# Reading the interface between a nanobody and toxin CcdB

The target, toxin CcdB from Enterobacteriaceae: MTEQFDVYRNPIRETNKMWPYYIIVQNDCYNDLSRRVIMPMMNNKLVPLWQQAIAPKVNIDFETYQLFAPLLTNIDVRKIAPADYICNLRSARNDVIHAIDSLITNT

The starting nanobody: DVQLQASGGGSVQAGGSLRLSCVASQNIFSLGGNGWYRQVPGSQRERVALILGGRAYYAGSVEGRFTISRDNAKNSIYLQMNNLKPEDSAVYYCRAAIDDGYWGQGTQVTVSS

A model of the two together, with the target as the first chain:
């Protein structure tokens, strides 16, 4: 069972150097669905991004990453392993919502 | 301001048991995933137990021997450690994994053969 704003390690070798983590942005009221909407957490050292509303900065274990709304995607819940669980980043709620709003509606 | 206080460490002989406790100053363990880590000097901290979404998960090296539990009324999580081995010797830390996380100060566990 996942919760909104849970952060997991990205297990996919093709992408996990660019975004080593992802955050679940899907509201828990939709947890009966088989997929979870996620936002990648980009590695600033490998993929430099400007500070923008669509790419807010967050910290994991004292290292800075950027959420990146343009790469919003989804993952099968069966691919979300507890061994990959990192934390719940609920303090990023307003930044996540603003990033999606900025991307979609420019507000 | 959240503080976590870990206790229950000590010295035991191999095959023995210990129960670690971690008390939070606020109701923090009802949120997110929470767990126990251990560290031997010179190594990175290893997560040994996680309670997440009402389920418990364990590192392979401790599965079947360790049990994590939570008591939300006491703002506490626990680690029952049975059939202890010398390789279980470490400083054990509790963690509340909200945001950057909160860490307890650690409690030493020493298992002699």
């Amino acid at each position: 069972m996942t919760e909104q704003f849970d952060v997991y390690r990205n297990p996919i070798r093709e992408t996990n150097k660019m975004w080593p983590y992802y955050i679940i942005v899907q509201n828990d009221c939709y947890n009966d669905l088989s997929r979870r909407v996620i936002m990648p957490m980009m590695n600033n050292k490998l993929v430099p991004l400007w500070q923008q509303a669509i790419a807010p900065k967050v910290n994991i274990d004292f290292e800075t990453y950027q959420l990146f709304a343009p790469l919003l995607t989804n993952i099968d819940v069966r691919k979300i392993a507890p061994a990959d669980y990192i934390c719940n980043l609920r303090s990023a709620r307003n930044d996540v919502i603003h990033a999606i709003d900025s991307l979609i509606t420019n507000t | 301001d959240v503080q976590l206080q870990a206790s229950g460490g000590g010295s035991v002989q191999a095959g023995g048991s210990l129960r670690l406790s971690c008390v939070a100053s606020q109701n923090i363990f009802s949120l997110g995933g929470n767990g126990w880590y251990r560290q031997v000097p010179g190594s990175q901290r290893e997560r040994v137990a996680l309670i997440l979404g009402g389920r418990a998960y364990y590192a392979g090296s401790v599965e079947g021997r360790f049990t994590i539990s939570r008591d939300n009324a006491k703002n506490s999580i626990y680690l029952q450690m049975n059939n202890l081995k010398p390789e279980d010797s470490a400083v054990y830390y509790c963690r509340a994994a909200i945001d950057d996380g909160y860490w307890g100060q650690g409690t030493q566990v020493t298992v002699s053969s």

The nanobody meets a stretch of the target running from P82 to S91, along with nearby D61. Its CDR2 loop lies against the target's P82 and Y85, while CDR3 pairs backbone to backbone with N88. Numbering is sequential along each chain, with no antibody scheme applied.

All structures and outcomes here are computed predictions, and none comes from an experiment. Every mutation is in the nanobody, and each variant is compared with the parent sequence, the best design up to that point.

## CDR3 and the target's strands

The nanobody's R95 forms a salt bridge with the target's D61 and a hydrogen bond to the backbone of I86. What does R95D do?

Result: The variant scores below the parent sequence and has no reliable pose. Aspartate probably repels D61, which arginine attracted.

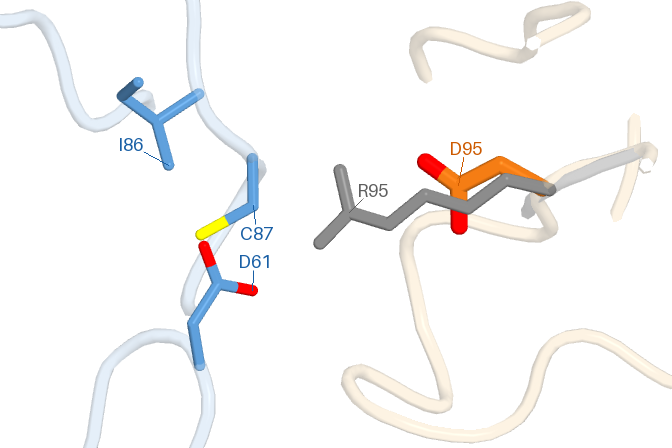
R95D, overlaid on the parent's pose near target D61, I86 and C87, with the old side chain gray, the new one orange and target residues blue. Only one of the repeated predictions is pictured each time, with dashes for its possible hydrogen bonds; the discussion ignores those that don't recur across predictions.

D99 pairs with the backbone of the target's N88, hydrogen bonds to the backbone of R90 and S91, and both bonds to and rests against S91. How does D99T fare?

Result: The modelled interaction gets weaker, and the nanobody cannot be placed confidently. Threonine's hydroxyl is probably a poor substitute for a carboxylate that can accept several hydrogen bonds.

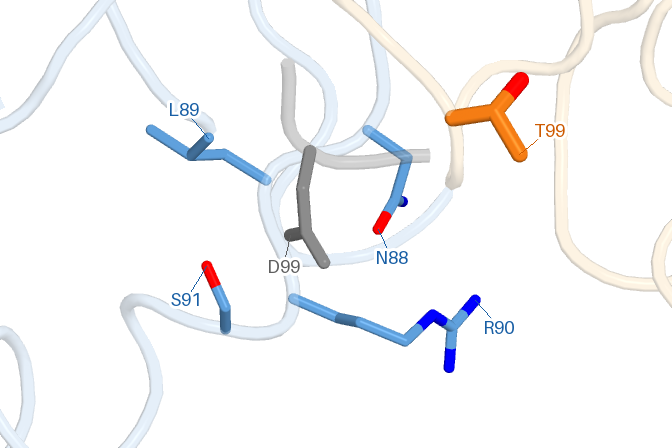
D99T, overlaid on the parent's pose beside target N88 through S91.

Next door, D100 only grazes the target's N59 through F62. What follows from D100N?

Result: The modelled interaction gets stronger, and D100N enters the parent sequence. Asparagine hydrogen bonds to the backbone of D61 and F62 and packs against F62. It likely helps by removing a negative charge near D61 and adding a hydrogen bond donor.

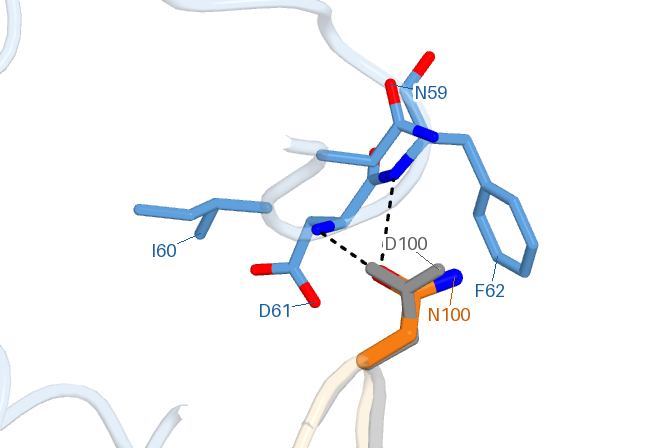
D100N beside target N59 through F62.

A97 rests on the target's C87 and pairs with the backbone of N88. What happens with A97E?

Result: This variant scores above the parent sequence and replaces it. Glutamate keeps those contacts and reaches Y85. Elsewhere, nanobody L31 engages target R90 and L52 gains P82, while R95 loses its bond to I86 and I98 its packing on N88. The benefit may come from both the longer side chain and this resettling.

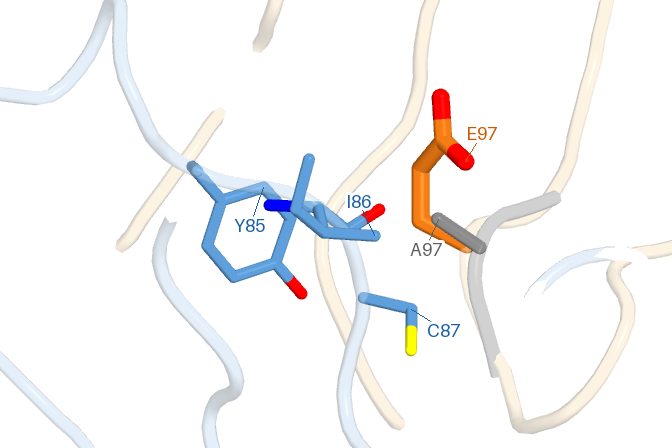
A97E beside target Y85, I86 and C87.

## Around the target's Y85 and R90

L31, in CDR1, now packs against the target's R90 and hydrogen bonds to it through its own backbone. L50, in CDR2, rests on Y85. What do L31Q and L50Y do together?

Result: The pair scores far below the parent sequence, with no dependable pose. Either mutation could disturb the packing, and this variant cannot separate their effects.

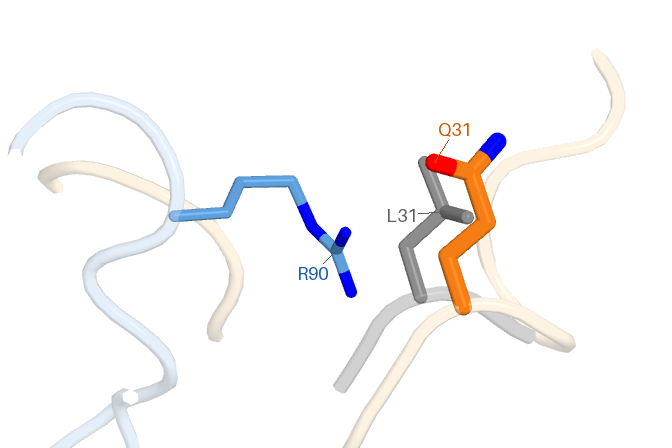
L31Q, overlaid on the parent's pose beside target R90.

E97 lies against the target's Y85 and C87 and pairs with N88. Where does E97S lead?

Result: The modelled interaction weakens. Serine keeps the same partners, and R95 and I98 recover their earlier contacts, but L31 loses R90 and D99 stops packing on S91. Glutamate may therefore matter partly through how it positions the surrounding loops.

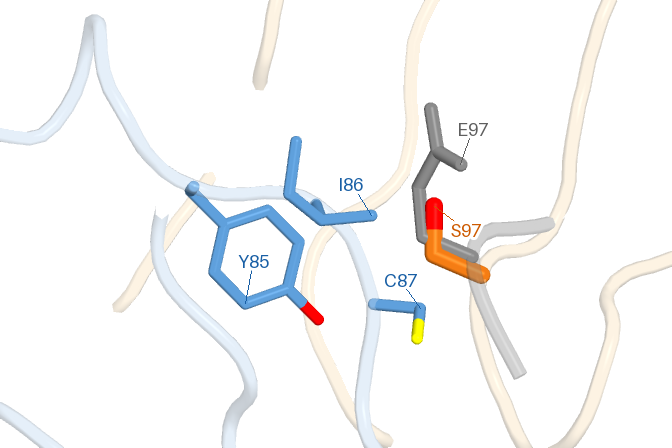
E97S beside target Y85, I86 and C87.

L50 packs on the ring of the target's Y85. How does L50F alone compare?

Result: It falls far below the parent sequence. Phenylalanine merely brushes P82, A83 and Y85, suggesting that a rigid ring cannot settle where leucine fits. A ring here may also have hurt the variant containing L50Y.

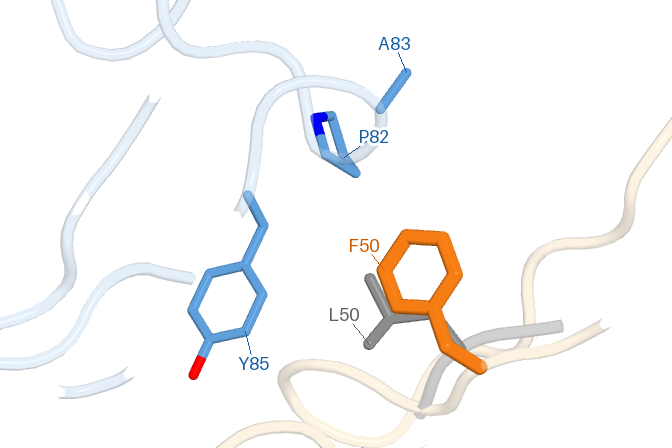
L50F near target P82, A83 and Y85.

Y57, in CDR2, rests on the target's P82, while D99 bonds to N88, R90 and S91. What comes of Y57W with D99K?

Result: The modelled interaction gets much weaker, and no trustworthy pose emerges. Lysine cannot accept hydrogen bonds as aspartate does, which makes it a plausible cause, but the bulkier tryptophan may contribute.

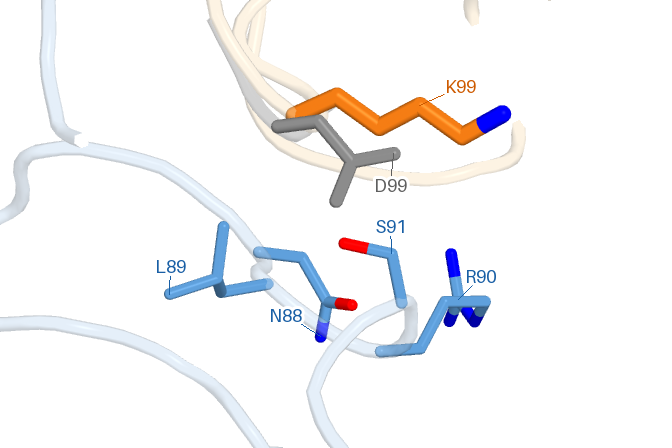
D99K beside target N88 through S91.

L31 meets the target's R90 with both side chain and backbone. What is the effect of L31Y?

Result: The variant scores below the parent sequence. Tyrosine still packs on R90, but the backbone hydrogen bond disappears, and neighboring G32 bonds to the target's E3. The ring may nudge CDR1 into a less favorable position.

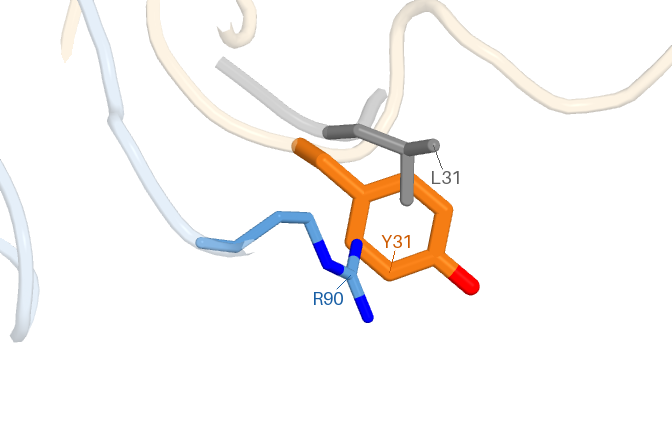
L31Y beside target R90.

L52 covers the target's P82 and Y85, and R95 holds the salt bridge to D61. How do L52E and R95S fare together?

Result: The modelled interaction is far weaker, leaving the pose uncertain. One mutation puts a charge against a largely nonpolar patch and the other removes a charge pair, so either or both could be responsible.

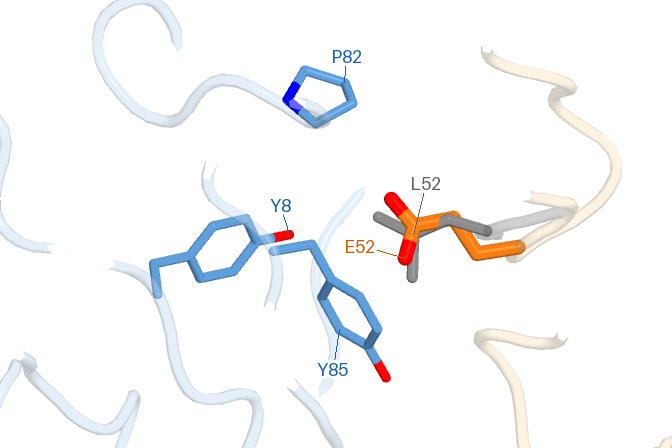
L52E, overlaid on the parent's pose near target Y8, P82 and Y85.

D99 sits where the target's N88 strand leads into R90 and S91, bonding to each. What does D99V bring?

Result: The variant lands far below the parent sequence and lacks a convincing pose. Valine's side chain cannot hydrogen bond, so it probably leaves the target's polar groups without partners.

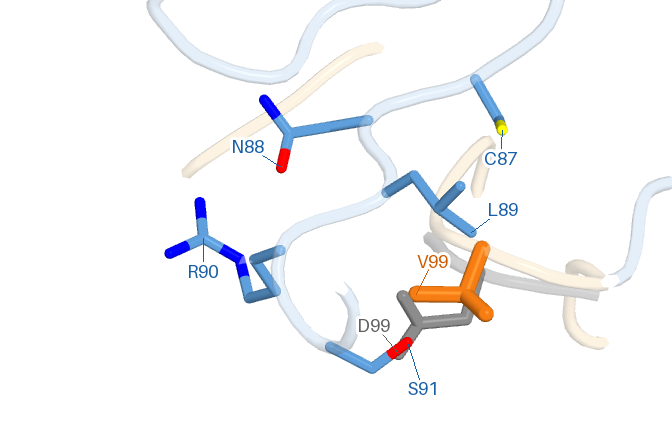
D99V, overlaid on the parent's pose beside target C87 through S91.

D99 uses its backbone for the target's N88 and its side chain for R90 and S91. What happens when D99G removes that side chain?

Result: Again the modelled interaction gets much weaker. Glycine retains only the pairing with N88, the pose shifts, L31 stops packing on R90 and L52 leaves P82. Since even glycine does poorly, the likely problem across these replacements is the missing carboxylate.

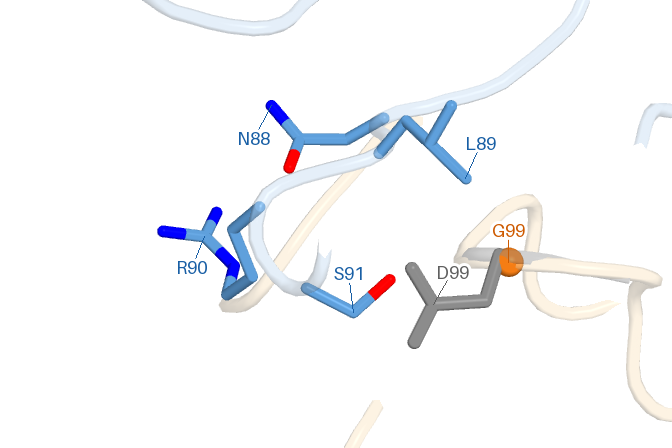
D99G beside target N88 through S91.

## Where the CDR loops meet the edges of the site

G53, in CDR2, makes only glancing contact with the target's M1, and I98, in CDR3, packs on R90. What do G53H and I98V do together?

Result: The modelled interaction strengthens, and both mutations join the parent sequence. Histidine packs against M1, T2 and E3 and hydrogen bonds to D6, while valine keeps the contact with R90. The added surface suggests a role for histidine, but neither mutation is tested alone.

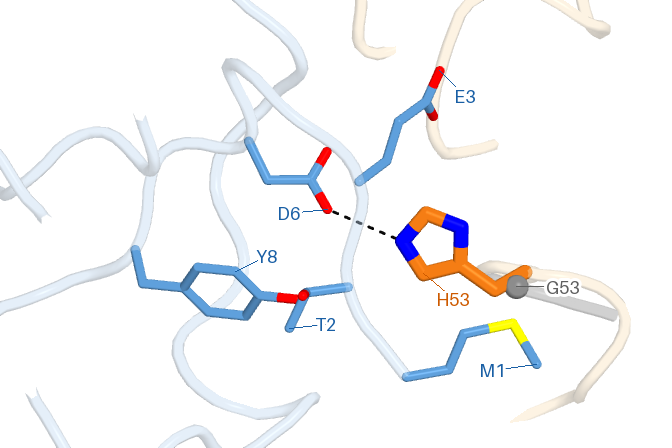
G53H near target M1, T2, E3, D6 and Y8.

L31 still provides packing and a backbone hydrogen bond at the target's R90. How does L31S compare?

Result: It scores far below the parent sequence. Serine makes its own hydrogen bond to R90, but both original contacts go. A small polar group apparently cannot replace leucine's fit against the long arginine side chain.

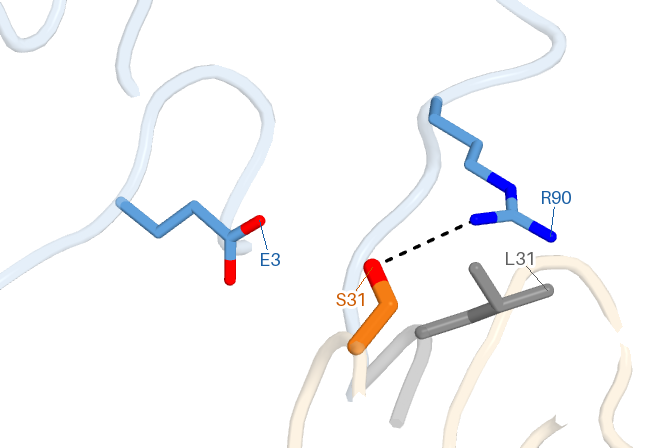
L31S near target E3 and R90.

E97 packs on the target's Y85 and C87 beside its backbone pairing with N88. What follows from E97I?

Result: The modelled interaction becomes much weaker. Isoleucine keeps these contacts and even adds a backbone hydrogen bond to Y85, so the contacts do not explain the drop.

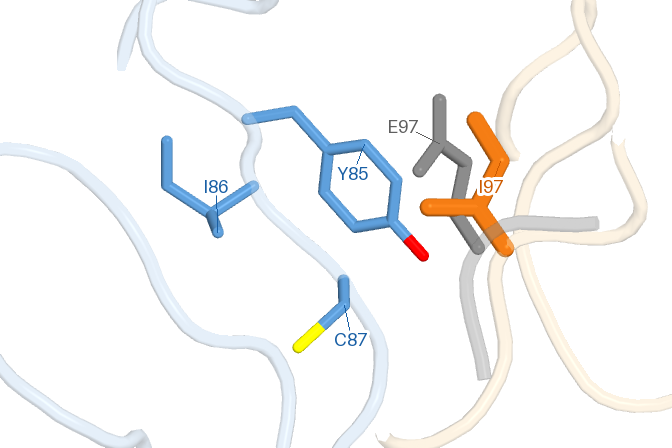
E97I beside target Y85, I86 and C87.

L31 lies against the target's R90, and E97 against Y85, C87 and N88. What is the outcome of L31I with E97G?

Result: This variant ends up far below the parent sequence. Isoleucine packs on R90 without the backbone bond, and glycine keeps only the N88 pairing. R95 regains I86, but D99 loses hydrogen bonds to R90 and S91. The loops may be seated less well, though neither mutation can be singled out.

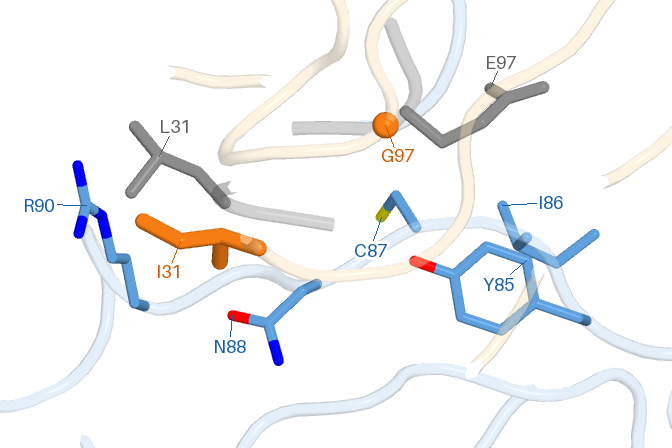
E97G and L31I near target Y85 through N88 and R90.

## The whole interface

The best design carries G53H, A97E, I98V and D100N. It scores far above the starting nanobody, and its interface is predicted with confidence.

Its sequence: DVQLQASGGGSVQAGGSLRLSCVASQNIFSLGGNGWYRQVPGSQRERVALILHGRAYYAGSVEGRFTISRDNAKNSIYLQMNNLKPEDSAVYYCRAEVDNGYWGQGTQVTVSS

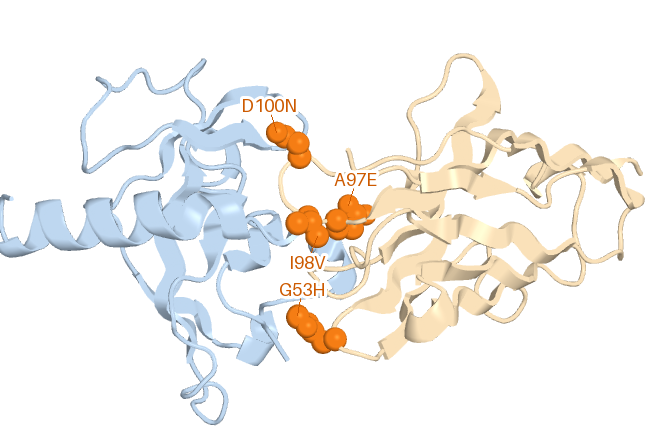
The final complex, with the target pale blue, the nanobody pale orange and side chains that differ from the start as orange spheres.

## What CcdB wants from a binder

The predictions favor a CDR3 that pairs with the backbone of the target's N88. Along that loop, they favor aspartate at 99 to accept hydrogen bonds from R90 and S91, arginine at 95 opposite D61, and neutral asparagine at 100 beside D61 and F62. Glutamate is the best residue tried at 97, for reasons the contacts only partly reveal.

Around this polar core, the predictions favor leucine at 31 against the target's R90 and at 50 against Y85. Nanobody L52 and Y57 cover P82, while G33 and framework R47 hydrogen bond to Y85, though none of these is varied alone. Histidine at 53, reaching the target's N-terminus, and valine at 98 are favored as a pair.

The predictions argue against replacing D99, placing an acid at 95 or 100, putting a ring at 31 or 50, or trading L31's packing for a small polar side chain.